The target is a gamma-glutamylcyclotransferase AIG2-like domain-containing protein from Microbacterium.

Target sequence: MTFPHATVPLFVYGSLRPGMALWGAIAPHVDESRPASVAGRLHWHEGGEWPLLLTGGTDRVRGELLSLRPGDEVNRVIVDEELLYGYDARWLPVATDDGEEHAALVLVWPRETELGPRIAGNDFSGVTRGED

Starting antibody Fv, numbered sequentially along each chain: VH: EVQLQESGPSLVKPSQTLSLTCSVTGDSITRRGWSWIRKFPGNKLEYMGYIGWNGNTNYHPSLKSRISITRDTSKNQYYLQLNSVTTEDTATYYCARDMFIYWGQGTSVTVSS VL: DIVLTQSPATLSVTPGDSVSLSCRASQSIKDALHWYQQKSHESPRLLIKYTNQLLSGIPSRFSGSGSGTDFTLSINSVETEDFGMYFCQQSAKSPRTFGGGTKLEIK

In silico complex, binder last:
């Protein structure tokens, strides 16, 4: 998949969130970050320490909606690596905390294998602060 | 672009601790997860465990009492310690980034008196 | 642990032959089966992830198929650089496990 050549709305819920491990790689390309949620549920990866988002249901996944400019580093981190790890990019409705709804790209886990336990509160930020 | 390189002794005596270093270039070890895998004589591969981007570890249950995986983020290195080795620990040891797309070249370790 | 059984243990072929390598899981792993190549004195190289997803840079003569417990790696018209060991690996259930390998060798 080729990432869009224009500024794109991207919902992030894991390592790409502000303050998380991959944020520094994309932050120079972010015009705006807004608190947001998407319908779904988060699991730990069964074999690793990162989140998987499964779509559907009534639960909300906590994250940020980014306005993300294109660039080589964005392509490398998202296209060359995240999709390699088995995520799909899908357009989904994302609700910002101020009550707006936006169509945005979301990296979803498209299968029911490799699922570890649910992530408490559907919010990855609470577990990445070294308090596990 | 991402490169991993194992280093350490090629010969270890039984009952000693095997200590290996994985040096990583082209990526930060504070991103993703970083694993140790070994290949025994006879071509059997065994996943040993990992250290995550956040420093948390997960170990194969059969090794849990003897294994330690640690890191030094300032050197961009992570390490394997395997305690109380026996001749059955003779193997080629690889470091790898999850999901095992990037591997080191491997280092051969013999456990012998 | 999920046991992966690869067959045959050795497959002797002439360049240009087409071959199939089998991996059977002791219980369903759905699509979470991956294929690696390892040539002499090299590290393993991921060829195919999730049954049939060919990695970038891997020749199109490689393909994967199967589901559940029975999986196949196919090589259409084997080339001389293809000789070596082939391993399957499952990620559906901890611990992650590898098959015992198939050696592809020149006849």
């Amino acid at each position: 998949m080729t990432f869009p050549h224009a500024t794109v709305p991207l919902f992030v819920y894991g390592s790409l969130r502000p303050g998380m491990a991959l944020w520094g790689a994309i932050a120079p390309h972010v015009d705006e970050s807004r608190p947001a949620s998407v319908a779904g549920r988060l699991h730990w990866h069964e074999g690793g320490e990162w989140p998987l988002l499964l779509t559907g249901g009534t639960d909300r996944v906590r994250g940020e909606l980014l306005s993300l400019r294109p660039g080589d580093e964005v392509n490398r981190v998202i296209v060359d690596e995240e999709l390699l790890y088995g995520y799909d990019a899908r357009w989904l409705p994302v609700a910002t905390d101020d009550g707006e709804e936006h169509a945005a790209l979301v990296l979803v886990w498209p299968r029911e294998t490799e699922l570890g336990p649910r992530i408490a509160g559907n919010d990855f930020s609470g577990v990445t602060r070294g308090e596990d | 672009e991402v490169q991993l390189q194992e280093s350490g002794p090629s010969l270890v005596k039984p009952s000693q601790t095997l200590s290996l270093t994985c040096s990583v270039t082209g990526d930060s070890i504070t991103r993703r997860g970083w694993s140790w895998i070994r290949k025994f004589p006879g071509n059997k591969l065994e996943y040993m465990g990992y250290i995550g981007w956040n420093g948390n570890t997960n170990y194969h249950p059969s090794l849990k009492s003897r294994i330690s995986i640690t890191r030094d983020t300032s050197k961009n290195q992570y390490y394997l310690q395997l305690n109380s080795v026996t001749t059955e620990d003779t193997a080629t040891y690889y470091c790898a980034r999850d999901m095992f797309i990037y591997w080191g070249q491997g280092t051969s370790v013999t456990v012998s008196s | 642990d999920i046991v992966l059984t690869q067959s045959p243990a050795t497959l002797s072929v002439t360049p240009g032959d087409s071959v199939s390598l089998s991996c059977r899981a002791s219980q369903s792993i759905k699509d979470a089966l991956h294929w690696y190549q390892q040539k002499s004195h090299e590290s393993p190289r991921l060829l195919i992830k999730y049954t049939n997803q060919l990695l970038s840079g891997i020749p199109s003569r490689f393909s994967g198929s199967g589901s559940g417990t029975d999986f196949t790696l196919s090589i259409n018209s084997v080339e001389t650089e293809d000789f070596g060991m082939y391993f399957c690996q499952q990620s559906a259930k901890s611990p992650r496990t590898f098959g015992g390998g198939t050696k592809l060798e020149i006849k």

All structures and binding effects here are computed, so they are presumably reasonable estimates but are not measurements.

## Trial 1: VH I29V + VL A92E

In the starting design, VH I29 in CDR-H1 has no steady contact with the target, and VL A92 in CDR-L3 only grazes target E114. With VH I29V + VL A92E, predicted binding is stronger, and the variant becomes the incumbent, the best design so far.

VL E92 hydrogen-bonds to the backbone of target E114, and VL K30 gains a hydrogen bond to the backbone of target E112, while VH Y50 stops packing against target G48. Since VH V29 remains out of contact, a firmer hold on the target's E112–E114 loop is the likelier explanation, although neither mutation is tested alone.

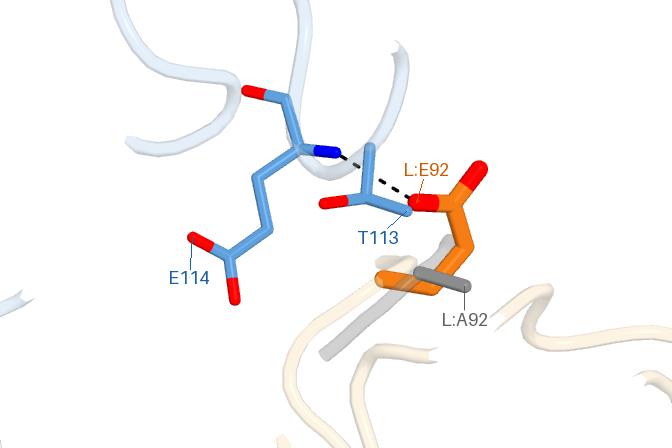
VL A92E is shown with target T113 and E114, the old side chain in gray, the new one in orange and target residues in blue. Dashes in these pictures mark polar contacts in a single prediction; the text follows the consensus of the predictions, so the two can differ.

## Trial 2: VH Y102H + VL K30R

VH Y102 in CDR-H3 makes no consistent contact, whereas VL K30 in CDR-L1 bonds to the backbone of target E112 and rests against T113. Predicted binding is about the same after mutation, so the incumbent stays.

VH H102 is likewise uninvolved. VL R30 preserves the positive charge and the T113 packing but not the hydrogen bond, and VH D98 loses its backbone hydrogen bond to target Y85. Neither bond appears essential.

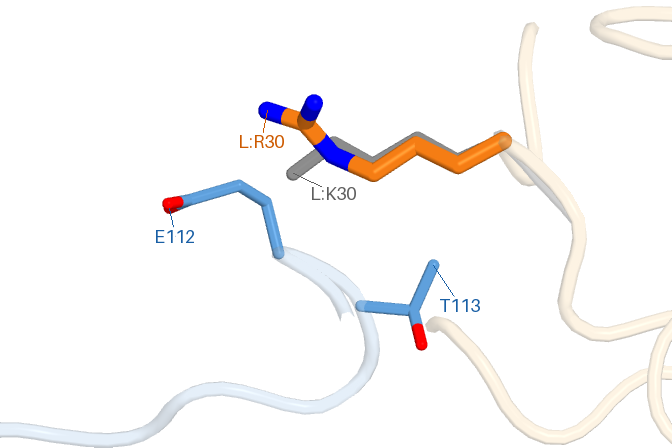
VL K30R is shown with target E112 and T113.

## Trial 3: VH D27E + VL L55D

VH D27 in CDR-H1 lies near the like charge of target E81, and VL L55 in CDR-L2 packs against target L84. The pair of mutations is computed to be unfavorable and is dropped.

VH E27 remains close to the same acid. VL D55 no longer engages the target, and VL K49 loses its hydrogen bond to the backbone of target L83, although VH Y50 gains packing on target G47. A short, charged side chain is a poor partner for an exposed leucine, which may account for the decline.

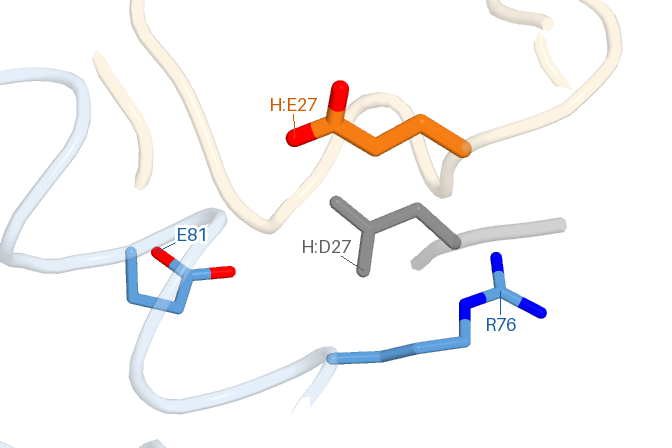
VH D27E is shown with target R76 and E81.

## Trial 4: VH Y50N + VH G52K

Both positions belong to CDR-H2, where VH Y50 hydrogen-bonds to the backbone of target G47 and VH G52 has no steady partner. The mutations leave predicted binding essentially unchanged and are not kept.

VH N50 only brushes target G47, while VH K52 lies along target G48 and E49. Elsewhere, VL K49 stops packing on target L84. The reach of the new lysine may offset what the smaller asparagine gives up.

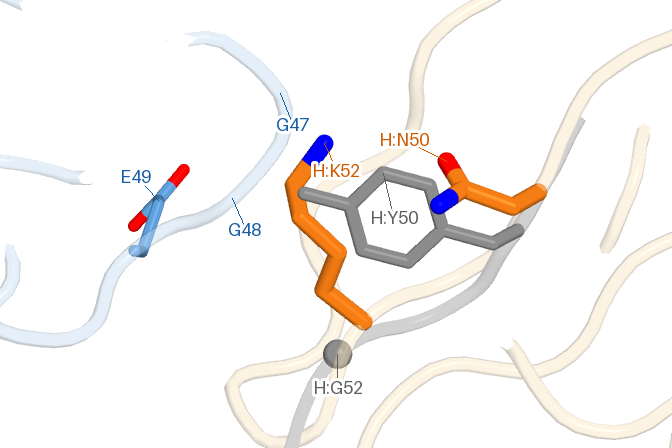
VH Y50N + VH G52K is shown with target G47, G48 and E49.

## Trial 5: VH M99L + VH I101L

In CDR-H3, VH M99 packs against target W50 and Y85, and VH I101 against target L84. Placing leucine at both positions makes little difference to predicted binding, and the incumbent stands.

VH L99 retains only the Y85 contact, and VH L101 has no steady contact at all. This hydrophobic patch seems to tolerate some looseness of fit.

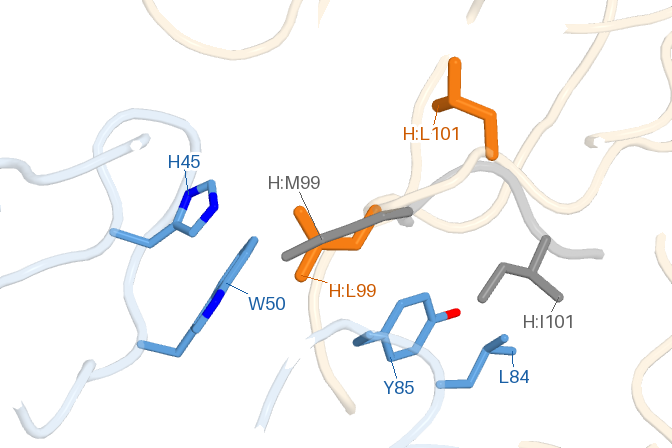
VH M99L + VH I101L is shown with target H45, W50, L84 and Y85.

## Trial 6: VH R31Y + VH M99G + VL E92V

VH R31 in CDR-H1 packs on target L22 and forms a salt bridge with E73, despite the nearby positive charge of target R76. VH M99 lies against target W50 and Y85, and VL E92 bonds to the backbone of target E114. Predicted binding is far weaker for this variant, which is discarded.

No reliable bound arrangement emerges, so its contacts cannot be described. Tyrosine cannot form the salt bridge, glycine has no side chain to pack, and valine cannot make a side-chain hydrogen bond, but the share of each loss is unknown.

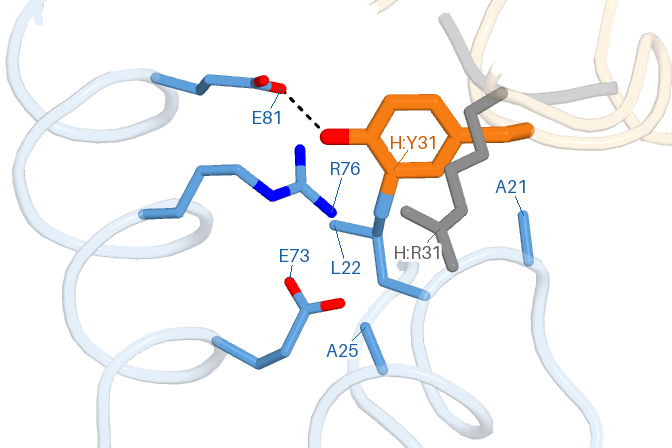
VH R31Y is shown with target A21, L22, A25, E73, R76 and E81.

## Trial 7: VH R32D + VL A32Y

VH R32 in CDR-H1 forms salt bridges with target E81 and E82 and packs against L22 and Y85. VL A32 in CDR-L1 sits against target T113. The combination is computed to be strongly unfavorable, leaving the incumbent in place.

The placement of the antibody is too uncertain to assign contacts. An aspartate facing the helical glutamates would turn attraction into repulsion, and a tyrosine may not fit where alanine already meets the target. Either could be responsible.

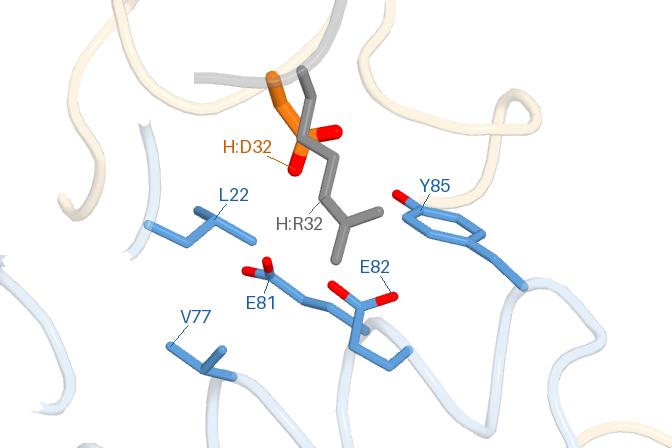
VH R32D is shown with target L22, V77, E81, E82 and Y85, the variant overlaid on the incumbent's pose.

## Trial 8: VH Y50E + VH R97K + VL A32Y

VH Y50 bonds to the backbone of target G47, and VL A32 packs on target T113. VH R97 in CDR-H3 pairs with target E81 and hydrogen-bonds to Y85, close to the like charge of R76. Mutating all three makes predicted binding much weaker, and none is retained.

Again the complex cannot be modelled with confidence. VL A32Y is shared with the previous trial, which strengthens the suspicion of crowding without proving it. VH E50 would also bring negative charge toward the target loop bearing E46 and E49.

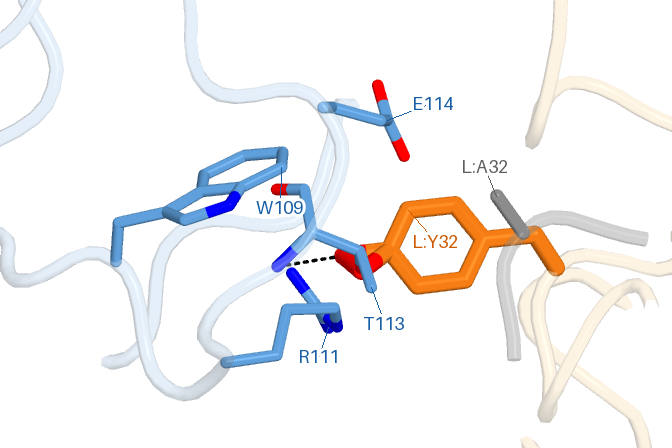
VL A32Y is shown with target W109, R111, T113 and E114.

## Trial 9: VH N56H + VH R97K

VH N56 in CDR-H2 makes only glancing contact with target E49 and G130, while VH R97 engages target E81 and Y85. Here predicted binding is stronger, and both mutations enter the incumbent.

VH H56 packs against target E49 and hydrogen-bonds to it. VH K97 keeps the E81 salt bridge, still near R76, and VH D27 gains a salt bridge with target R76. The hydrogen bonds from VH positions 97 and 98 to target Y85 disappear. The new polar contacts plausibly outweigh these losses, and VH R97K alone now seems an unlikely cause of the result in trial 8.

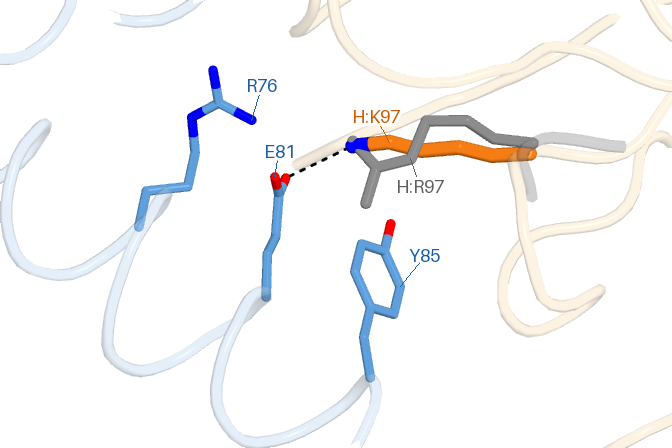
VH R97K is shown with target R76, E81 and Y85.

## Trial 10: VH M99G + VL L55I

In the new incumbent, VH M99 packs on target Y85 and VL L55 on target L84. The mutations are computed to be roughly neutral and are not adopted.

VH G99 and VL I55 just skim their respective partners, and VH I101 loses its packing on target Y85. The contacts do not explain why so little is lost. The tolerance of glycine does suggest that the decline in trial 6 owes more to VH R31Y or VL E92V.

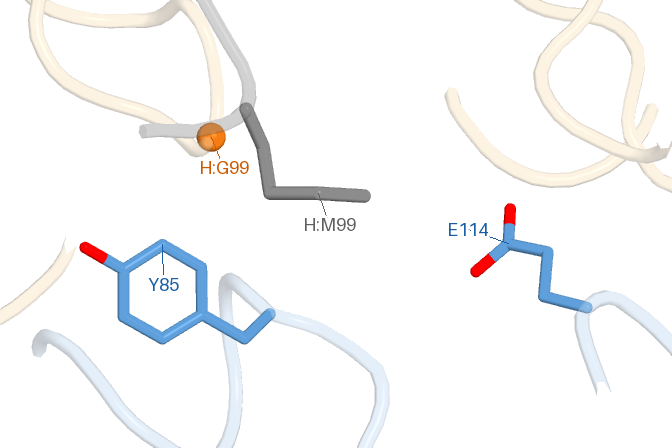
VH M99G is shown with target Y85 and E114.

## Trial 11: VL K30Y + VL L55A

VL K30 bonds to the backbone of target E112 and packs on T113, while VL L55 covers target L84. Predicted binding becomes far weaker, so the incumbent is unchanged.

VL Y30 keeps only the T113 packing, and VL A55 falls out of contact. New packing of VL A32 on target E114 and VL Y50 on target G86 does not compensate. Arginine at VL 30 also lacked the hydrogen bond yet was tolerated, so the loss of positive charge beside an acidic loop may matter more. Losing a large hydrophobic side chain at VL 55, as in trial 3, may also contribute.

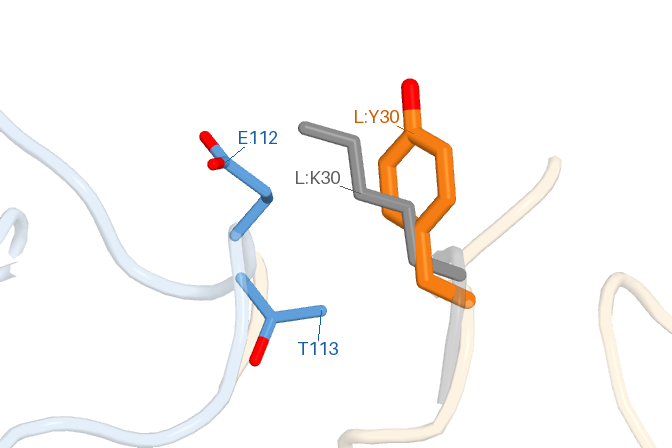
VL K30Y is shown with target E112 and T113.

## Trial 12: VH W53Y + VH M99W + VL S94T

VH W53 in CDR-H2 packs on target A21 and F124 and hydrogen-bonds to the backbone of E49. VH M99 contacts target Y85, and VL S94 in CDR-L3 makes backbone and side-chain hydrogen bonds to target E46. There is no appreciable change in predicted binding, and the variant is set aside.

VH Y53 preserves the backbone bond and the A21 contact, exchanging packing on F124 for E49. VH W99 spreads across target H45, W50 and Y85, and VL T94 bonds as serine did. The broader aromatic contact brings no net gain in this combination.

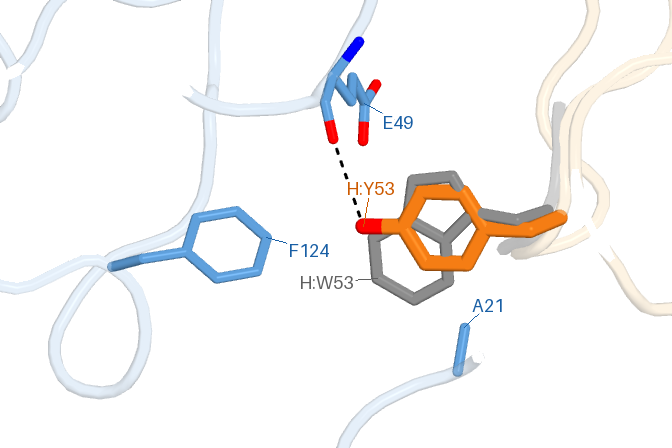
VH W53Y is shown with target A21, E49 and F124.

## Trial 13: VH R32L + VH H56R + VL S91N

VH R32 forms salt bridges with target E81 and E82, bonds to the backbone of V77, and packs on E82 and Y85. VH H56 and VL S91, the latter in CDR-L3, hydrogen-bond to and pack on target E49 and E114, respectively. This set is computed to be highly unfavorable and is rejected.

VH L32 retains only the Y85 packing. VH R56 and VL N91 still touch their glutamates but no longer hydrogen-bond to them. VH R56 does reach target R129, packing on it and bonding to its backbone, while VH Y50 gains packing on target G48 and E49, and VH D98 on target W50. The added contacts apparently cannot replace polar bonds to the target's acids.

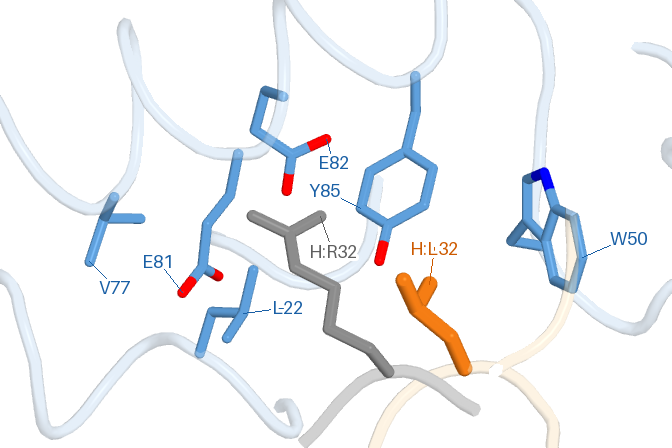
VH R32L is shown with target L22, W50, V77, E81, E82 and Y85.

## Trial 14: VH W53Y + VH M99W + VL D31E

VH W53 contacts target A21, F124 and the backbone of E49, and VH M99 packs on target Y85. VL D31 in CDR-L1 lightly touches target R111 and T113. The three mutations are computed to be favorable and are carried forward.

VH Y53 keeps the A21 packing and the backbone hydrogen bond, and VH W99 lies against target W50 and Y85. VL E31 remains as peripheral as the aspartate. The same VH pair was neutral in trial 12, which points to a benefit from VL D31E or a cost from VL S94T, but the contacts reveal neither.

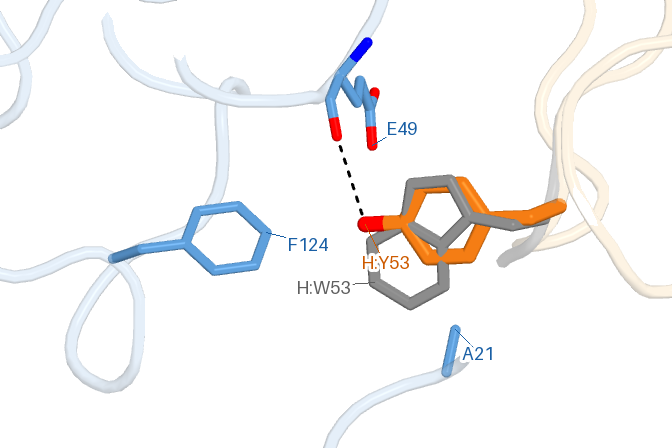
VH W53Y is shown with target A21, E49 and F124.

## The resulting design and the target's preferences

The best design carries VH I29V + W53Y + N56H + R97K + M99W and VL D31E + A92E. Its predicted binding is far stronger than that of the starting design, and its interface is modelled with confidence.

Final sequences: VH: EVQLQESGPSLVKPSQTLSLTCSVTGDSVTRRGWSWIRKFPGNKLEYMGYIGYNGHTNYHPSLKSRISITRDTSKNQYYLQLNSVTTEDTATYYCAKDWFIYWGQGTSVTVSS VL: DIVLTQSPATLSVTPGDSVSLSCRASQSIKEALHWYQQKSHESPRLLIKYTNQLLSGIPSRFSGSGSGTDFTLSINSVETEDFGMYFCQQSEKSPRTFGGGTKLEIK

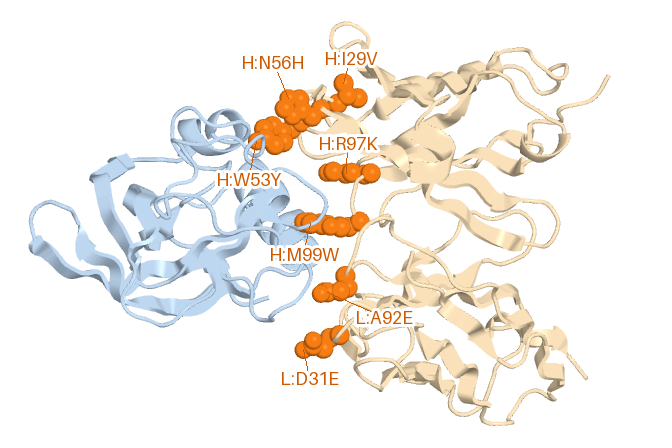
The whole final complex is shown with the target in pale blue, the binder in pale orange and the side chains that differ from the start as orange spheres.

The predictions favor a binder that meets this target's many glutamates with positive charges and hydrogen bonds. On the helical surface, that means arginine at VH 31 for target E73, arginine at VH 32 for target E81 and E82, and lysine or arginine at VH 97 for target E81. Target E46–E49 is served by VL S94 and by VH Y50, Y53, N54 and H56. Target E112–E114 is held by a basic residue at VL 30, a small one at VL 32, and hydrogen bonds from VL Y50, S91 and E92.

Between these regions, the predictions favor leucine or isoleucine at VL 55 beside target L84, with VL K49 bonding to the adjacent target backbone. VH 99 is permissive, with tryptophan covering target W50 and Y85 in the best design.

Because mutations are always combined, the warnings apply to whole variants. The predictions disfavor those that remove the positive charge at VH 31, VH 32 or VL 30, put tyrosine at VL 32, place alanine or aspartate at VL 55, or give up the hydrogen bonds from VH 56 and VL 91 to target E49 and E114.